# Fitting a nanobody to a 2Fe-2S ferredoxin

The surface our binder covers is a patch of loops, with short stretches of helix and strand, on a 2Fe-2S ferredoxin from Alphaproteobacteria. It mixes hydrophobic, polar and charged residues.

Target: MLRKIKVTFIINDEEERTVEAPIGLSILEIAHSNDLDLEGACEGSLACATCHVMLEEEFYNKLKKPTEAEEDMLDLAFGLTDTSRLGCQIILTEELDGIKVRLPSATRNIKL

Starting nanobody: EVQLVESGGGLVQAGGSLRLSCVASGINLPLERLAWYRQPPGNERDWVATIFGENPVYADSVKGRFTVSRDNAKNTLYLQMNSLEPEDTATYYCWDSGNDIWGQGTLVTVSS

Backbone model:
């Protein structure tokens, strides 16, 4: 029915989980529908940084640049890298097929 | 019960414009979980556009011509379609991914 792409989540730097996901959903929505431990306390409202993920440079460069609001919220995340984004702001498109999304360690997903 | 009702479709000449509406009813449905899809006659439904937070994302085929927006006071998601082409002919749907609910669709026909 819907077109799907492959998304691989890297959990705790040890486990990889590959799922097929419809285009048009956010990484946060995909993680929740597959029971992955990506928080998202504000449910994508840009009021928190608990959906912080890290990407490979190839895919990071394909995304639209984060808005000022996303950048401000990312500044609150622990363990930022040059490829950090909020998972609620990454919408799957066909060009992202094969994207790998690194979840922060469980000890870094704890809300303050 | 969540219900989505699309409207605004019709017959338009190539180069013309239409604005579609998707009115959401039911319990506190966040509009950020809605997206626009379309189904050309005899084909699969294709993703068109999503707005999540402040970051709208569009399929390549409509980029620069379509604009998604929302009016939270009216609980309505909009799709402004400009520079319409015959290839845009389709039934347009909004979709709530969280509840897997589609509207009934609104037909857009673009004549050459």

All structures and effects here come from computational prediction, and real binding may differ. Numbering is sequential along each chain, with no antibody scheme. Mutations are always in the binder, and each variant is built on and compared with the best design so far, called the reference.

## 1. CDR1

Q: What does Arg33Ser do to the starting nanobody?

A: It is predicted to strengthen binding and becomes the reference. The starting design has no reliable placement, whereas this one docks with Ser33 grazing the target's Glu29. So faint a contact does not explain the gain.

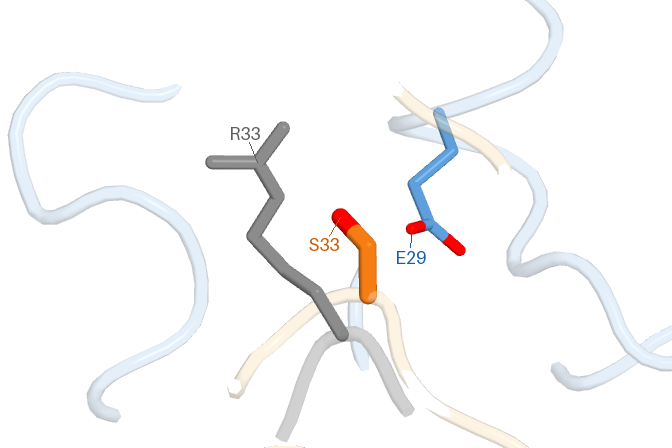
Arg33Ser beside target Glu29, with the old side chain gray, the new one orange and target residues blue. The close-ups each come from a single predicted structure, whose polar contacts are dashed; some don't hold up in repeat predictions, and the text doesn't count them.

## 2. CDR1 and CDR2

Q: What follows from Glu32Asp with Gly53Asp?

A: The pair is predicted to weaken binding, and the pose becomes uncertain. In the reference, Glu32 already lies near the target's like-charged Glu43, and Gly53 brushes target Gly44. Another carboxylate here may add repulsion.

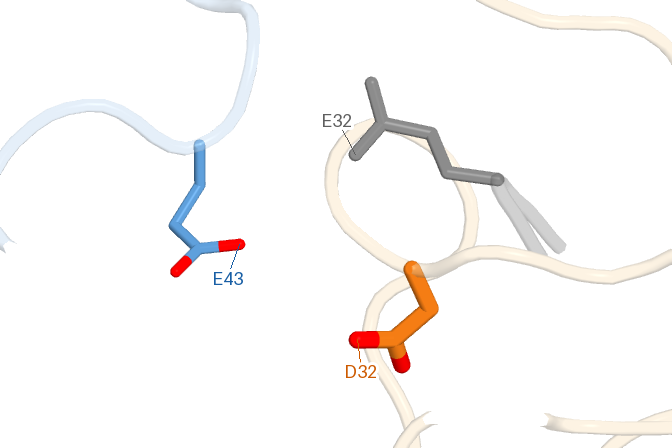
Glu32Asp with target Glu43.

## 3. CDR1 and CDR2

Q: How do Ser33Asp, Phe52Leu and Pro56Leu fare together?

A: Predicted binding weakens, with no dependable pose. The reference packs Phe52 against target Glu29 and Gly44, while Pro56 makes a backbone hydrogen bond with target Lys64. Asp33 could repel Glu29, but we cannot separate the three effects.

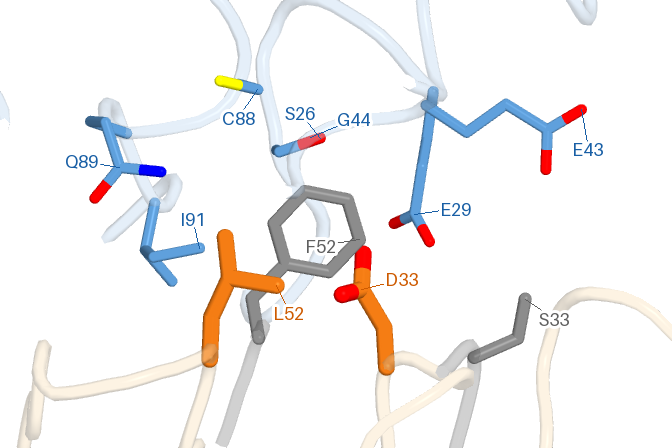
Phe52Leu and Ser33Asp near target Glu29, Glu43 and Gly44.

## 4. CDR2

Q: What about Thr50Leu with Phe52Trp?

A: They are predicted to weaken binding greatly, leaving no trustworthy pose. Thr50 hydrogen-bonds to the backbone of target Gly24, which leucine's side chain cannot do. Tryptophan may also crowd the spot where Phe52 meets Glu29 and Gly44.

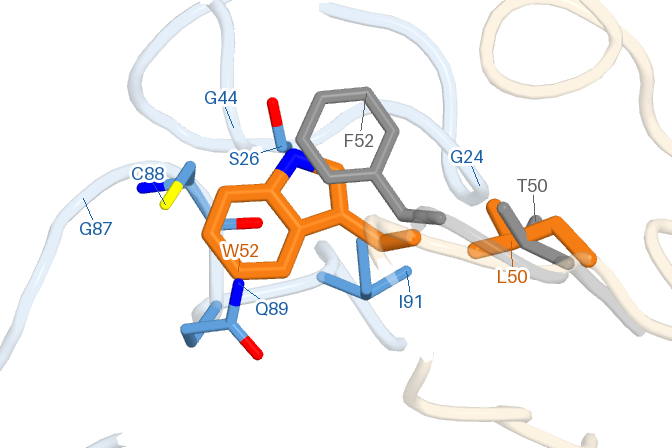
Phe52Trp and Thr50Leu laid onto the reference pose, near target Gly24, Gly44 and Ile91.

## 5. CDR2

Q: And if we combine Thr50Gln with Pro56Gly?

A: Binding is predicted to weaken sharply, and the placement is unreliable. Glutamine is polar but perhaps too long to reproduce threonine's bond to target Gly24. Glycine may loosen the backbone that bonds to target Lys64.

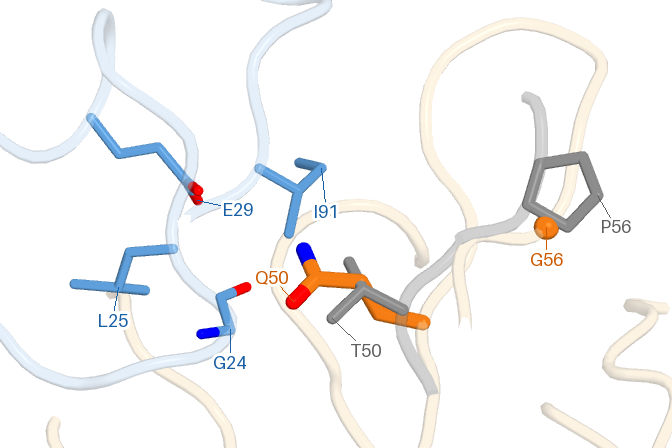
Thr50Gln and Pro56Gly laid onto the reference pose, with target Gly24, Leu25 and Ile91.

## 6. CDR2 and CDR3

Q: What comes of Val57Met with Ser97Ala?

A: These mutations are predicted to weaken binding, and docking becomes uncertain. Val57 rests on the target's Ile91, while Ser97 only skims its Leu25 and Glu29. Flexible methionine may fit Ile91 less well than compact valine, though either mutation could be responsible.

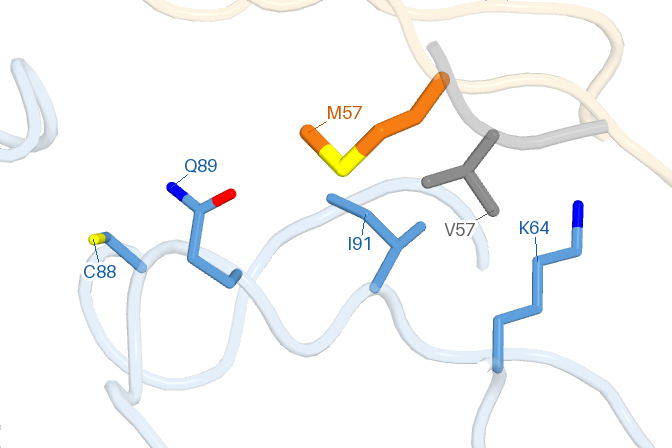
Val57Met among target Lys64, Gln89 and Ile91.

## 7. CDR2

Q: What does Thr50Leu do alone?

A: It is predicted to weaken binding severely, with no settled pose. This mutation therefore suffices for a large loss. Threonine probably suits the spot by offering a hydroxyl to the backbone of target Gly24 while taking little room.

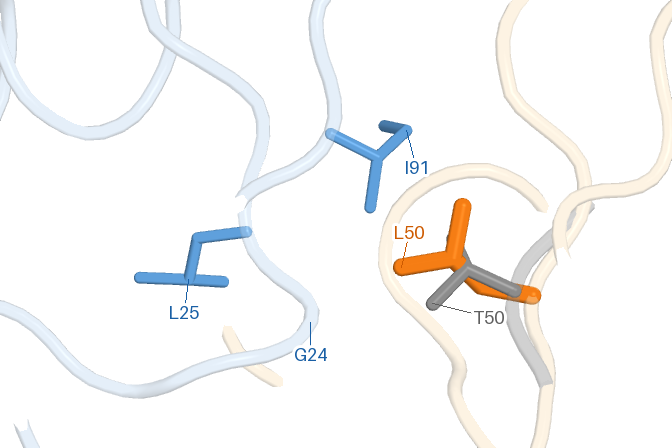
Thr50Leu laid onto the reference pose, beside target Gly24, Leu25 and Ile91.

## 8. CDR2

Q: How does Phe52Ala pair with Pro56Thr?

A: The combination is predicted to strengthen binding greatly, and both mutations enter the reference. Where Phe52 pressed on target Glu29 and Gly44, Ala52 lightly touches Cys88, Gln89 and Ile91. Thr56 keeps the backbone bond with target Lys64.

Elsewhere, the binder's Asn55 gains a hydrogen bond to the backbone of Gln89, and its Trp47 leaves Ile91. Removing the ring, the proline or both may let CDR2 settle more closely.

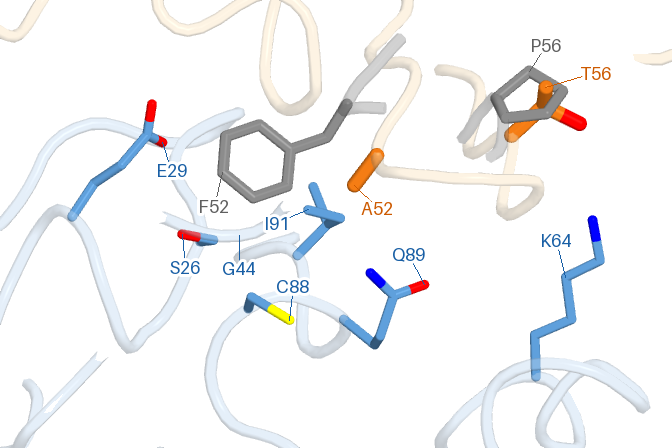
Phe52Ala and Pro56Thr with target Glu29, Lys64, Cys88, Gln89 and Ile91.

## 9. CDR1 and CDR2

Q: What happens with Glu32Asn, Thr50Met and Gly53Val?

A: The trio is predicted to weaken binding drastically, and no convincing pose remains. In the reference, Glu32 lies against target Gly44, Gly53 grazes target Gln89, and Thr50 both bonds to Gly24 and packs against Ile91. Given variant 7, losing threonine is the likeliest cause.

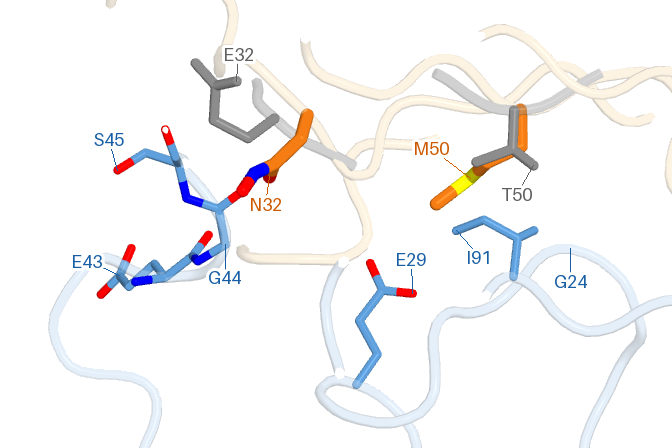
Thr50Met and Glu32Asn near target Gly24, Gly44 and Ile91.

## 10. CDR3

Q: Does Ser97Val make a difference?

A: Predicted binding is essentially unchanged, so Ser97 stays. Both residues pack against the target's Leu25, and a more hydrophobic side chain apparently adds little.

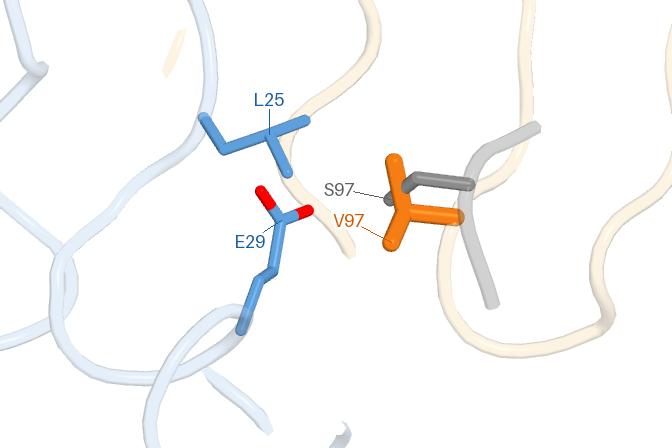
Ser97Val beside target Leu25 and Glu29.

## 11. CDR1

Q: What do Glu32Asp and Ser33Arg do together?

A: They leave predicted binding about level and are not kept. Asp32 meets target Gly44 as Glu32 does, and Arg33 replaces serine's hydrogen bond to target Glu29 with packing. Arginine's effect thus seems to depend on its surroundings, which have changed since variant 1.

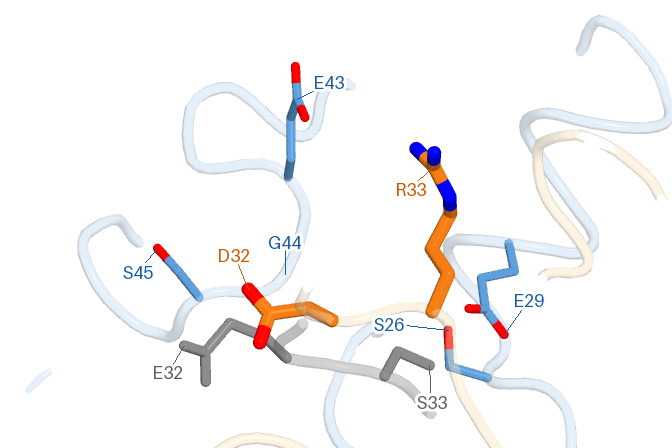
Glu32Asp and Ser33Arg near target Glu29, Glu43 and Gly44.

## 12. CDR2

Q: How does Thr56Leu compare?

A: Binding is predicted to hold steady, and Thr56 remains. The hydrogen bond with target Lys64 survives, as suits an interaction made through the backbone.

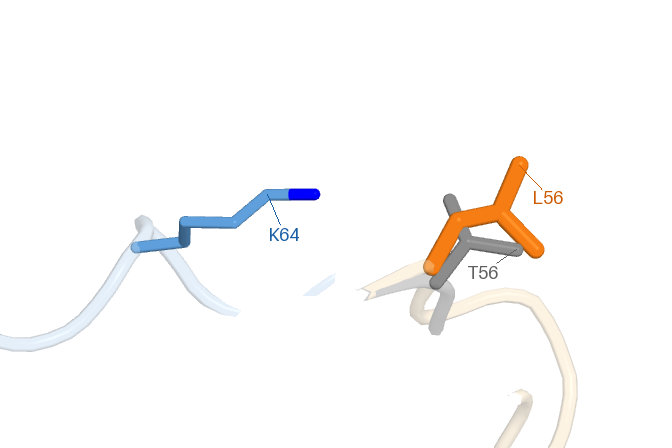
Thr56Leu with target Lys64.

## 13. CDR1 and CDR2

Q: What results from Ser33Arg, Leu34Ile and Gly53Asn?

A: Together they are predicted to strengthen binding, and all three join the reference. Arg33 again trades a hydrogen bond for packing on target Glu29, and neither residue at 34 touches the target consistently. Whereas Gly53 merely grazes Gln89, Asn53 hydrogen-bonds to the backbone of target Ser45 and packs against Leu46. That makes the neutral amide a plausible source of the gain, though it is not tested alone.

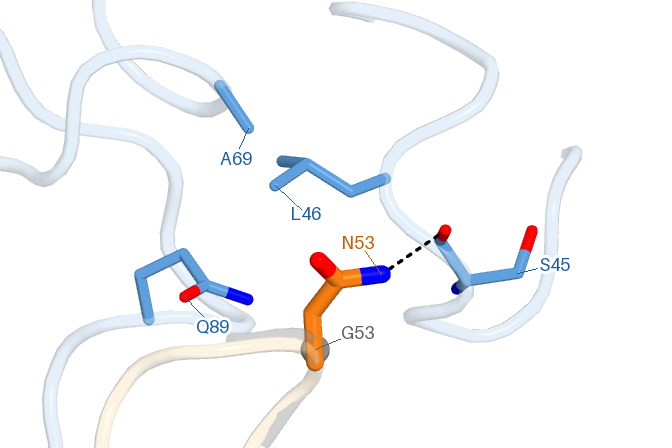
Gly53Asn among target Ser45, Leu46, Ala69 and Gln89.

## 14. All three CDRs

Q: What is the effect of Glu32Asp, Val57Thr and Ser97Lys?

A: This set is predicted to weaken binding. Asp32 loses glutamate's packing on target Gly44 and Ser45, while Thr57 still meets Ile91. Lys97 keeps the contact with target Leu25 and adds packing and a salt bridge with Glu29, from which the binder's Arg33 withdraws.

In the framework, Arg45 gains contact with target Leu2, and Glu44 loses target Met1. The new salt bridge apparently fails to repay the losses.

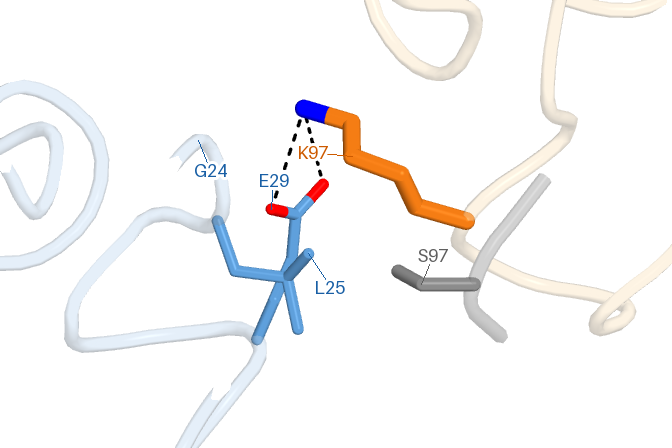
Ser97Lys with target Gly24, Leu25 and Glu29.

## 15. CDR2

Q: What does Ala52Ser bring?

A: There is little predicted change in binding, so Ala52 stays. Serine turns light contacts into hydrogen bonds with target Gln89 and the backbone of Cys88. These may only offset the cost of taking a hydroxyl out of water.

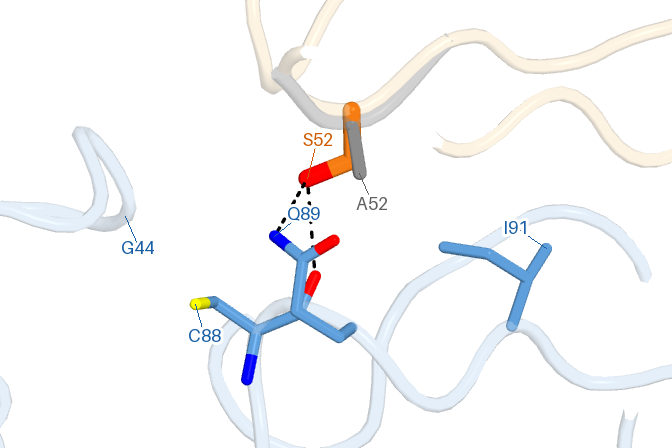
Ala52Ser near target Cys88, Gln89 and Ile91.

## 16. CDR2 and CDR3

Q: How do Thr50Leu, Asn53Ile and Ser97Lys perform?

A: Predicted binding weakens steeply, and the pose is no longer reliable. The side chains that bond to target Gly24 and Ser45 both become hydrocarbons, and the serine against Leu25 becomes a long, charged residue. As variant 7 suggests, Thr50Leu could account for the loss alone.

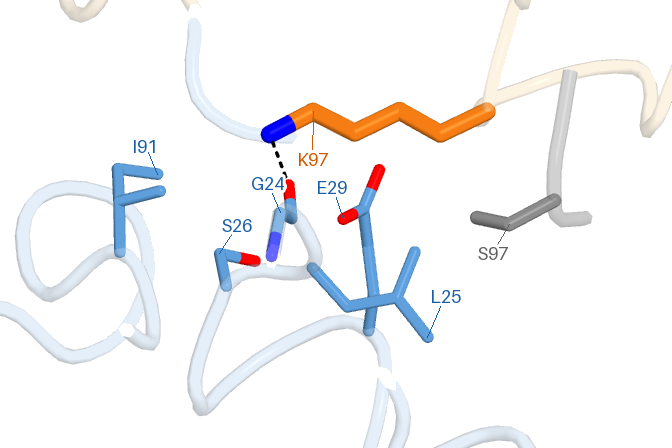
Ser97Lys with target Gly24, Leu25 and Glu29.

## 17. CDR1

Q: What does Pro30Val do?

A: It is predicted to weaken binding. Pro30 skims target Glu43, while Val30 has no lasting contact. The binder's Arg33 gains a salt bridge and Ser97 a hydrogen bond, both with Glu29, and Asn53 bonds to Gln89, but Trp95 loses its packing on target Pro22. Proline may help by holding CDR1 in shape.

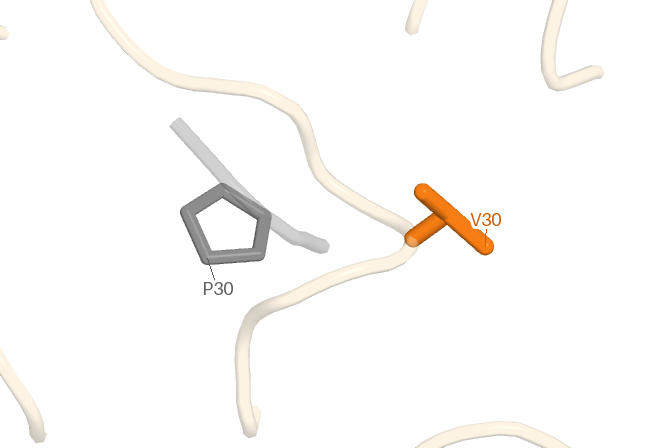
Pro30Val with the reference laid onto the new pose, and no target residue close enough to draw.

## What this target wants

The best design is variant 13, with a confidently modelled interface and far stronger predicted binding than the start. It carries Leu34Ile, Phe52Ala, Gly53Asn and Pro56Thr, with position 33 back to arginine.

Final nanobody: EVQLVESGGGLVQAGGSLRLSCVASGINLPLERIAWYRQPPGNERDWVATIANENTVYADSVKGRFTVSRDNAKNTLYLQMNSLEPEDTATYYCWDSGNDIWGQGTLVTVSS

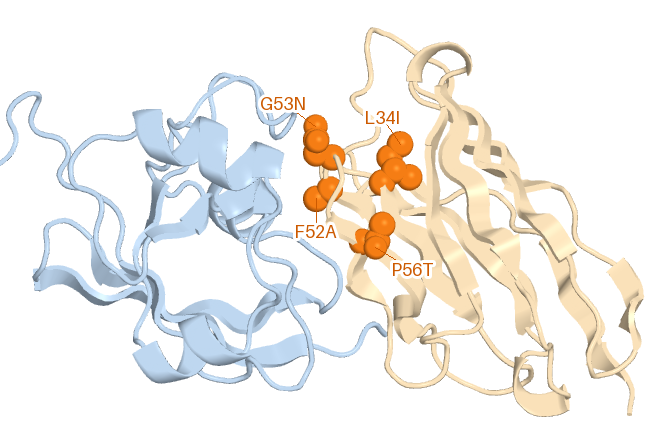
The final complex, with the target pale blue, the binder pale orange and side chains that differ from the start as orange spheres.

The predictions favor a CDR2 that hydrogen-bonds to the target's backbone: Thr50 to Gly24, Asn53 to Ser45 and Asn55 to Gln89. They prefer a small residue at 52, accept threonine or leucine at 56 beside target Lys64, and retain Val57 against Ile91.

In the other loops, they favor keeping Pro30, Glu32 against target Gly44 and Ser45, serine or arginine at 33 facing Glu29, and a small residue at 97 on Leu25.

Aromatic residues, never varied here, supply broad packing. The binder's Tyr37, Trp95 and Trp102 surround target Leu2, and its Trp47 covers Ile23, Gly24 and Thr93. Its Asp46 forms a salt bridge with target Arg3.

Above all, the predictions disfavor replacing Thr50, since every variant that does so suffers a large loss. More tentatively, they discourage added negative charge near target Glu29 and Glu43, and new polar bonds that come at the expense of existing packing.